Student: The target is S-adenosylmethionine decarboxylase from Bacteroidota.

Target sequence: MEHITPQHKSVTAHIYSLRLWIKTIEPEYLKETFDKLLSSTEFHVLNFSEYFFPVQGYTAIWLLAESHLAIHTFPQNGWCYIELSGCNKDKTNLFREQVGLMDFEIKWETPEMTESSPGDS

Starting nanobody (VHH) sequence: EVQLVESGGGLVQPGGSLRLSCAASGRTDSIGLMAWYRQAPGKGRELVAGINSNGTTVYADSVKGRFTISRDNAKNTLYLQMNSLRPEDTAVYYCAAMLRGSTTNDPQNEDDYDYWGQGTLVTVSS

Computed backbone of the complex, before any changes:
């Protein structure tokens, strides 16, 4: 069947995103911290990939049932970039609240989480 | 070791205000997140508000807009300003603290807190 015949195609796909920087770069600490943070906010992790660059630092991605969490460290300035996306507003907001309470310096790229939908504009 | 001592509890009329204090002593440079919890008679303890060493806060929905948590790092003291008090705010209020550098920081998880005070009673009588 090549055609969709929806009677109630009012479902809006919403992606909630957070982008921030944190002033910590140790890979083991980052992995453990974000493993626990995803678990406490009930994101379902499907897969995890990581790589250590000799010069550029550490990168990791958690594949989530709803999308992803990605991090990149920059050893030259001591910052780690973080990007979270997901389809659940409450889980994303809880993640934002919990990471904001961690004991490291934070620079928010977005003052609030952002919401994206193909029907918004 | 850290010790936490609450004060400022008492009896107050609905609509009134009260300010709780929690004095921390000992290894206070090791403290990260601090929080106020409360326990009403016959109920479990619940988070009221939390604040980290950088001043970032979180509040329970039931107290947003009425309560303000604050922290004076120089005096090692945590405060809770409670305004517009209601009878349902009646509880024993506890101060709690987590150590710095934890890989967990869930303000809702009582097991993440390393130190607890003995509590101070707040009664809001109609």
């Amino acid at each position: 069947m090549e055609h969709i015949t929806p009677q109630h195609k009012s479902v809006t796909a919403h992606i909630y995103s957070l982008r921030l920087w944190i002033k910590t770069i140790e890979p083991e600490y980052l992995k453990e911290t974000f493993d626990k943070l995803l678990s406490s906010t009930e994101f379902h992790v499907l897969n995890f990939s990581e790589y250590f660059f000799p010069v550029q630092g550490y990168t990791a991605i958690w594949l989530l049932a709803e999308s992803h969490l990605a991090i990149h460290t920059f050893p030259q300035n001591g910052w780690c970039y973080i990007e979270l996306s997901g389809c659940n507003k409450d889980k994303t907001n809880l993640f934002r609240e919990q990471v904001g309470l961690m004991d490291f310096e934070i620079k928010w790229e977005t003052p609030e989480m952002t919401e994206s939908s193909p029907g918004d504009s | 070791e850290v010790q936490l001592v609450e004060s400022g509890g008492g009896l107050v009329q609905p609509g009134g205000s009260l300010r709780l204090s929690c004095a921390a002593s000992g290894r206070t440079d090791s403290i990260g997140l601090m929080a106020w919890y409360r326990q009403a008679p016959g109920k479990g303890r619940e988070l009221v508000a939390g604040i980290n060493s950088n001043g970032t806060t979180v509040y329970a929905d039931s107290v947003k807009g009425r309560f303000t948590i604050s922290r004076d790092n120089a005096k090692n003291t945590l405060y809770l300003q409670m305004n517009s008090l209601r009878p349902e705010d009646t509880a024993v209020y506890y101060c709690a603290a987590m150590l710095r550098g934890s890989t967990t920081n869930d303000p809702q998880n009582e097991d993440d807190y390393d130190y607890w005070g003995q509590g101070t009673l707040v009664t809001v009588s109609s």

Every structure and binding outcome here is a computed prediction, and none comes from an assay.

The first variant is p.Asn52Trp, in the binder's CDR2, with residues numbered sequentially along each chain. The starting design has no reliable placement on the target, so Asn52 has no contacts to go by. Does this variant gain or lose predicted affinity?

Tutor: It loses predicted affinity, and the starting design remains the current lead. The tryptophan variant cannot be placed reliably either, so contacts do not explain the loss.

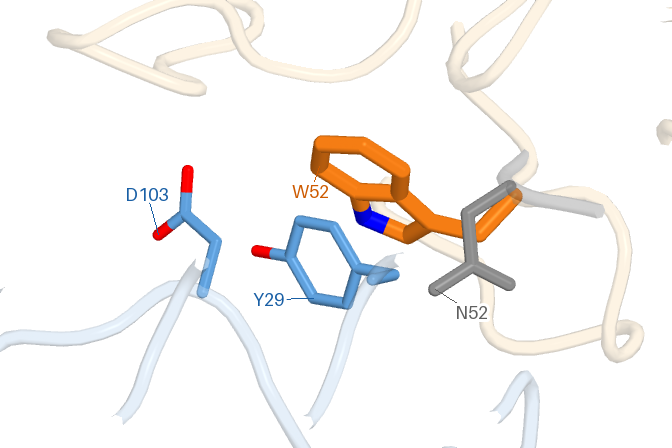
Close-up of p.Asn52Trp near target Tyr29 and Asp103, with the old binder laid onto the new pose, the old side chain gray, the new one orange and target residues blue. Dashes in these pictures mark polar contacts in a single prediction; the text follows the consensus of the predictions, so the two can differ.

Student: In CDR3, p.Thr103Val swaps a hydroxyl for a methyl group, again at a residue with no dependable contacts. How do you rate it as a modification to binding?

Tutor: Neutral, most likely: it is predicted to do about as well as the current lead, and it is not kept. The binding mode is still uncertain, so this says little about what the hydroxyl might do in a settled interface.

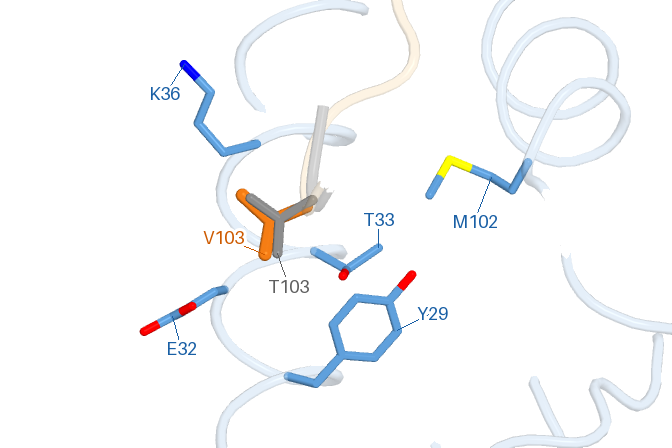
The p.Thr103Val mutation, with target Tyr29, Glu32, Thr33, Lys36 and Met102.

Student: Also in CDR3, p.Gln108Arg replaces a neutral amide, whose partners are unknown, with a longer, positively charged side chain. Choose one label: beneficial, detrimental or neutral.

Tutor: Beneficial, and by a large predicted margin. The binder now takes a well-defined position, with Arg108 forming a salt bridge to Glu97 on a target helix. That charge pair probably anchors CDR3 and helps settle the surrounding interface. This variant becomes the current lead.

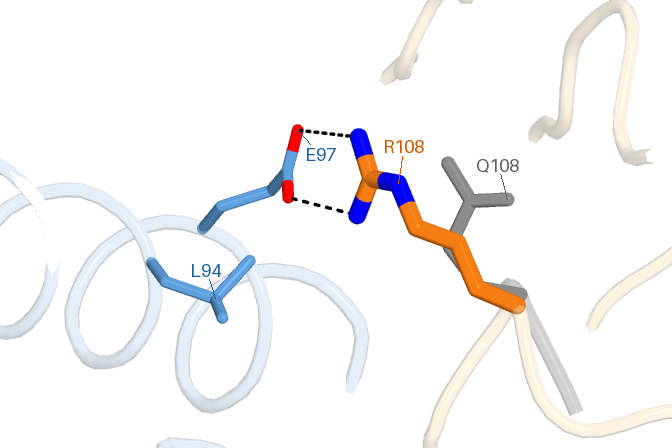
The p.Gln108Arg mutation, with target Leu94 and Glu97.

Student: In that lead, binder Asn52 hydrogen-bonds to the backbone of target Gly100 and Leu101 and rests against Leu101. Is p.Asn52Ile favourable or unfavourable for binding?

Tutor: Strongly unfavourable in the prediction, so Asn52 stays. The variant no longer has a clear binding mode. Isoleucine might seem a good neighbour for a leucine, but its side chain cannot make hydrogen bonds. The likely lesson is that this position needs to satisfy the target's exposed backbone.

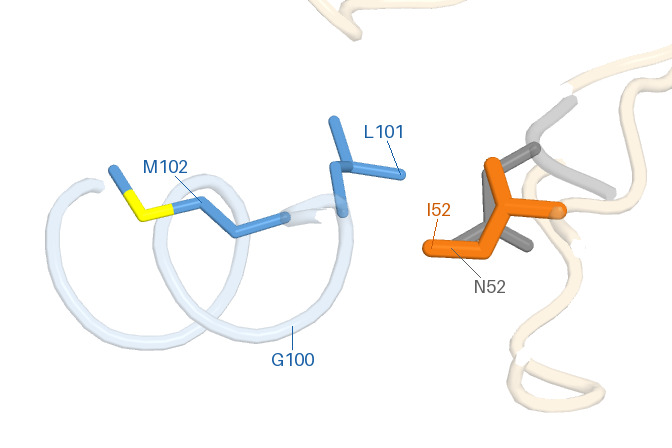
The p.Asn52Ile mutation, with target Gly100, Leu101 and Met102.

Student: Arg100 in the binder's CDR3 lies against Asp103 in a target loop, and p.Arg100Glu reverses its charge. Is the variant expected to be a stronger binder than the current lead, or a weaker one?

Tutor: A much weaker one, as modelled, and it is set aside. Its position on the target becomes uncertain. A plausible cause is repulsion between the new glutamate and target Asp103, where arginine offers a complementary charge.

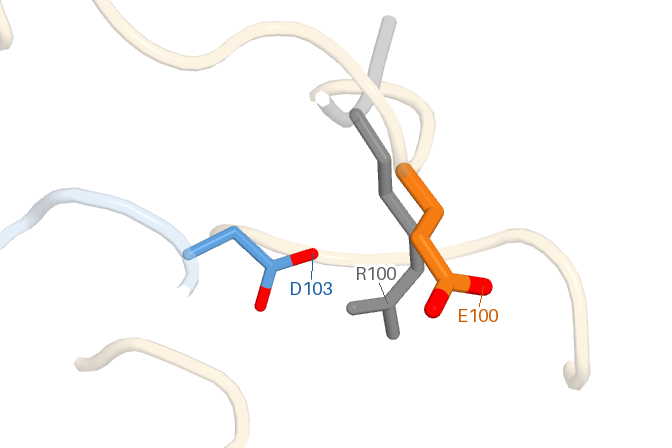
The p.Arg100Glu mutation, with target Asp103.

Student: Binder Asp106, in CDR3, contacts target Ser40 and Gln98 and hydrogen-bonds to Gln98. Tell me whether p.Asp106Gly gains or loses affinity.

Tutor: It loses a great deal of predicted affinity, so the lead keeps Asp106. No trustworthy arrangement of the complex emerges. Glycine removes the side chain that reaches those helical residues and also makes the loop more flexible, and either effect could contribute.

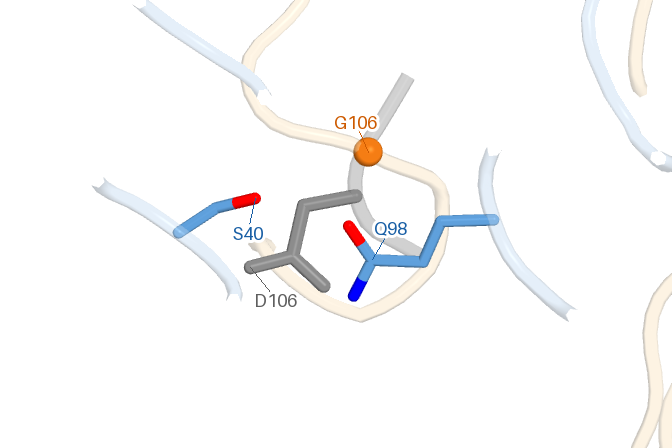
The p.Asp106Gly mutation, with target Ser40 and Gln98.

Student: With p.Asn52Thr, a small polar residue replaces the binder asparagine that bonds to the backbone of target Gly100 and Leu101. Rate that modification.

Tutor: Harmful, most likely, with a large predicted loss, and the lead is unchanged. The binder again cannot be placed with confidence. Threonine can hydrogen-bond, but it is shorter and branches close to the backbone, so it probably cannot reproduce the reach and geometry of the amide.

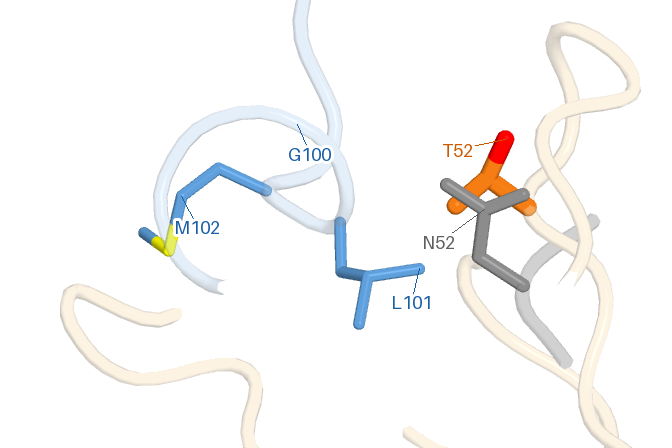
The p.Asn52Thr mutation, with target Gly100, Leu101 and Met102.

Student: Asn105, in the binder's CDR3, hydrogen-bonds to the backbone of target Leu101 and sits against Leu101 and Met102. Which label fits p.Asn105Thr: beneficial, detrimental or neutral?

Tutor: Beneficial, according to the prediction, and it joins Arg108 in the current lead. Thr105 keeps the contact with Met102 but gives up those with Leu101, including the hydrogen bond. The contacts alone do not explain the gain, though a less polar side chain may suit these hydrophobic neighbours.

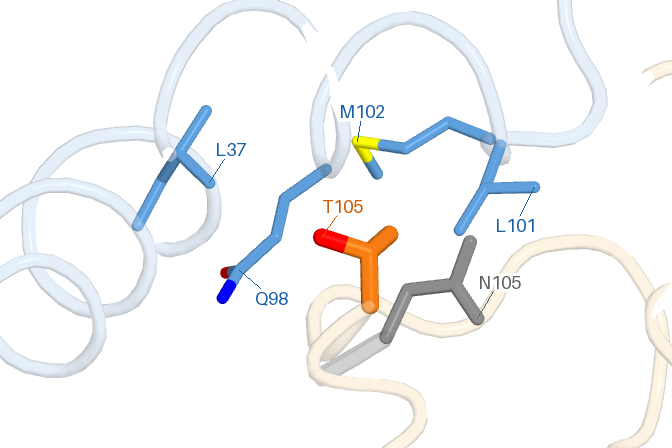
The p.Asn105Thr mutation, with target Leu37, Gln98, Leu101 and Met102.

Student: Now p.Thr105Phe puts an aromatic ring where the binder's threonine touches target Met102. State whether that is favourable or unfavourable.

Tutor: Favourable for predicted binding, and Phe105 is carried forward. It nestles against target Thr33, Leu101 and Met102, spanning two helices and the adjoining loop. Some contacts disappear elsewhere: binder Val58 leaves target Leu101, and target Asp103 loses both its contact with binder Arg100 and its hydrogen bond to the backbone of binder Gly101. Covering the hydrophobic patch apparently outweighs those losses.

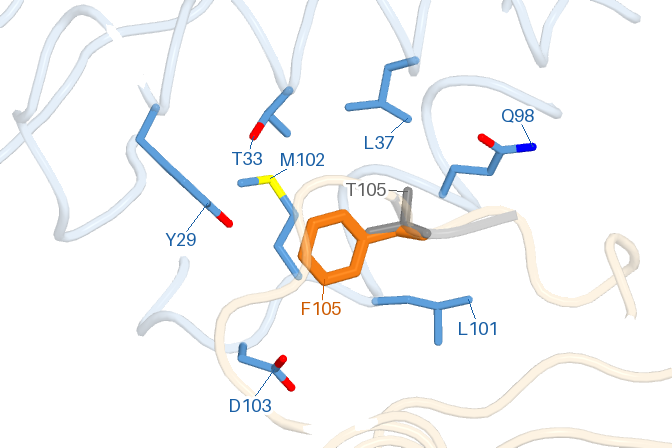
The p.Thr105Phe mutation, with target residues including Thr33, Leu37, Leu101 and Met102.

Student: Gly32, in the binder's CDR1, only grazes target Asp103. Does p.Gly32Lys make a stronger binder than the current lead, or a weaker one?

Tutor: A far weaker one is predicted, so Gly32 stays. The variant has no dependable binding mode, even though lysine might be expected to pair with the aspartate. There may be no room for a long side chain, or the loop may need a backbone shape that glycine adopts more easily.

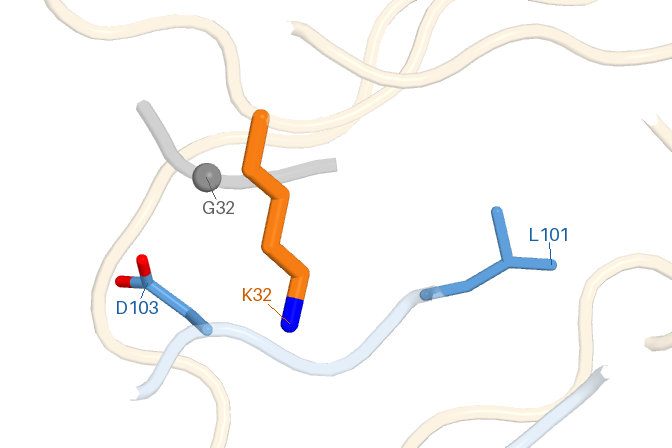
The p.Gly32Lys mutation, with target Leu101 and Asp103.

Student: With p.Phe105Gly, the binder gives up the ring that lies against target Thr33, Leu101 and Met102. Does it gain or lose affinity?

Tutor: It loses computed affinity, and the lead retains Phe105. Glycine makes only glancing contact with target Gln98, Leu101 and Met102. Binder Val58 returns to Leu101, but binder Thr103 loses its hydrogen bond to target Glu32, and binder Thr104 leaves target Lys36. Together with the asparagine and threonine results, this suggests that hydrophobic bulk here covers the patch and may steady neighbouring CDR3 residues.

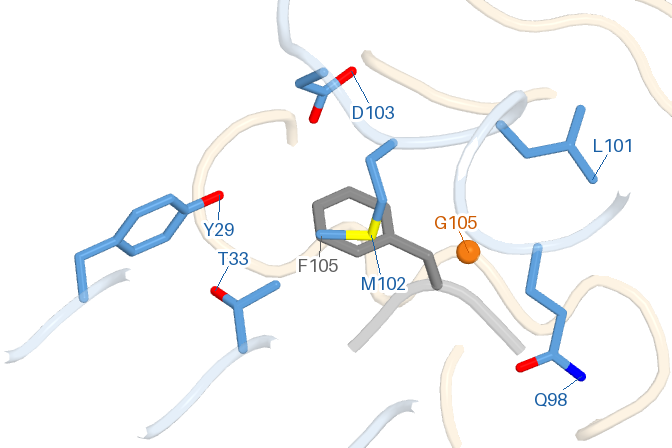
The p.Phe105Gly mutation, with target residues including Thr33, Gln98, Leu101 and Met102.

Student: Binder Asn54, in CDR2, hydrogen-bonds to the backbone of Phe104 in the target loop. How would you rate p.Asn54Lys?

Tutor: Neutral, most likely. Predicted binding is about the same, and the lead keeps Asn54. Lysine lies against Phe104 without making the hydrogen bond, so one kind of contact may roughly compensate for the other.

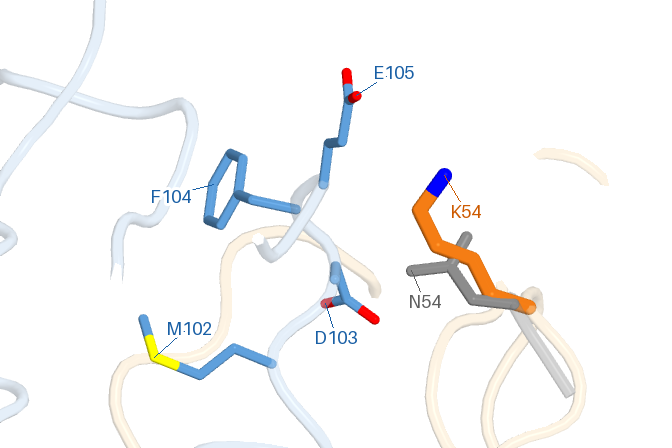
The p.Asn54Lys mutation, with target Met102, Asp103, Phe104 and Glu105.

Student: Ser102, in the binder's CDR3, hydrogen-bonds through its backbone to target Tyr29. Is p.Ser102Phe beneficial, detrimental or neutral?

Tutor: Detrimental, with a large predicted loss, and it is not kept. The new ring reaches target Thr33, Met102 and Asp103, but the binder shifts. Its Asn52 loses a hydrogen bond that the current lead makes to the backbone of target Met102, and its Thr103 loses both the contact with target Tyr29 and the bond to Glu32. The ring probably crowds a surface that Phe105 already occupies, displacing useful interactions.

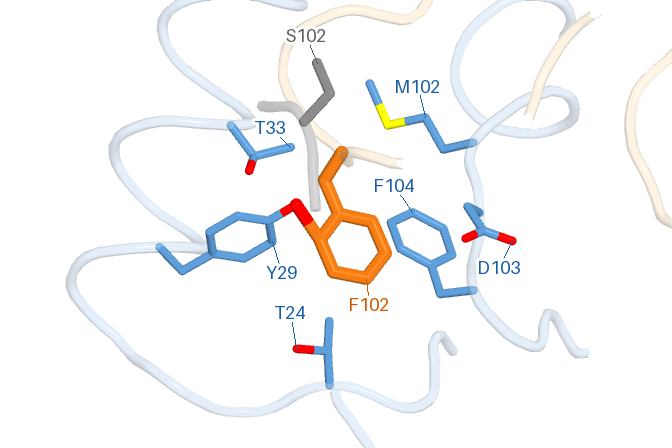
The p.Ser102Phe mutation, with target residues including Tyr29, Thr33, Met102 and Asp103.

Student: In the current lead, binder Asn52 bonds to the backbone of target Gly100, Leu101 and Met102 while resting on Leu101. Is p.Asn52Pro favourable or unfavourable?

Tutor: Very unfavourable for modelled binding, and the lead stands. The complex loses its defined arrangement. Proline has no side-chain amide and may also distort CDR2. Tryptophan, isoleucine, threonine and proline all fare worse than asparagine, which points to its particular hydrogen-bonding geometry as the likely requirement.

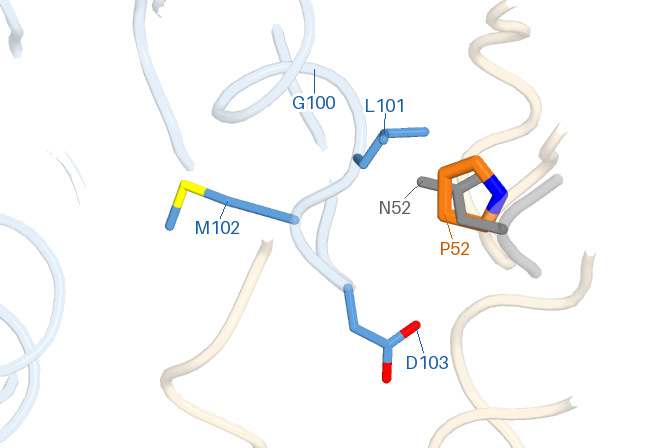
The p.Asn52Pro mutation, with target Gly100, Leu101, Met102 and Asp103.

Student: Leu33, in the binder's CDR1, sits against target Leu101. Which better describes p.Leu33Phe: a stronger binder than the current lead, or a weaker one?

Tutor: A weaker one, by prediction, so Leu33 stays. Phe33 still touches Leu101, and its backbone hydrogen-bonds to target Asp103. Binder Ser53 also gains bonds to Asp103, and binder Val58 meets Leu101. In CDR3, however, Ser102 loses its bond to target Tyr29, Thr104 leaves target Lys36, and Phe105 leaves target Thr33. The larger ring seems to favour contacts with the target loop at the expense of more valuable ones along the helix.

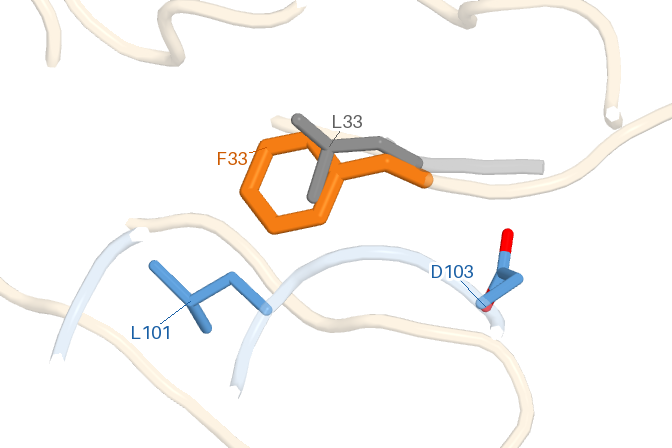
The p.Leu33Phe mutation, with target Leu101 and Asp103.

Student: Which variant ranks highest overall?

Tutor: The one carrying p.Gln108Arg + p.Asn105Phe. It is predicted to bind far better than the starting design, and its interface is modelled with confidence.

Final sequence: EVQLVESGGGLVQPGGSLRLSCAASGRTDSIGLMAWYRQAPGKGRELVAGINSNGTTVYADSVKGRFTISRDNAKNTLYLQMNSLRPEDTAVYYCAAMLRGSTTFDPRNEDDYDYWGQGTLVTVSS

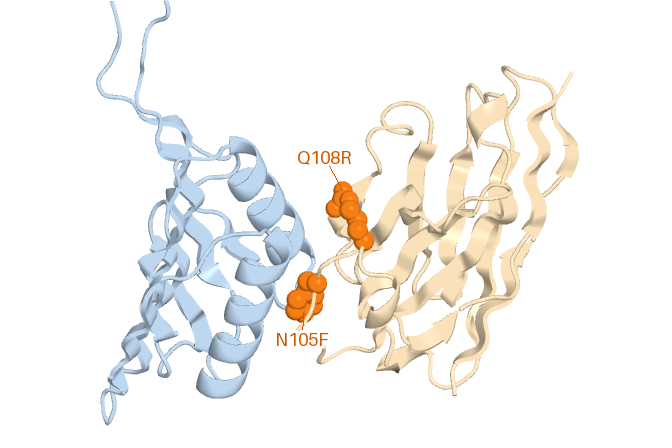
The whole final complex, with the target pale blue, the binder pale orange and the changed side chains, Phe105 and Arg108, as orange spheres.

Student: What does this target want from a binder?

Tutor: The predictions favour a hydrophobic centre surrounded by well-placed polar contacts. On the binder, that means arginine at 108 to pair with target Glu97, and a large hydrophobic side chain at 105, with phenylalanine the best of those tried, to cover target Thr33, Leu101 and Met102. They also favour asparagine at 52 for the target backbone from Gly100 to Met102, and aspartate at 106 for target Ser40 and Gln98. Binder residues 102 to 104 line the helix bearing Tyr29, Glu32 and Lys36, while position 54 accepts either asparagine or lysine.

The predictions favour keeping binder positions 32 and 102 small and leaving leucine at 33. They argue against a negative charge at binder position 100, near target Asp103, against glycine at 105 or 106, and against added bulk that wins new contacts by pulling CDR3 away from its existing ones.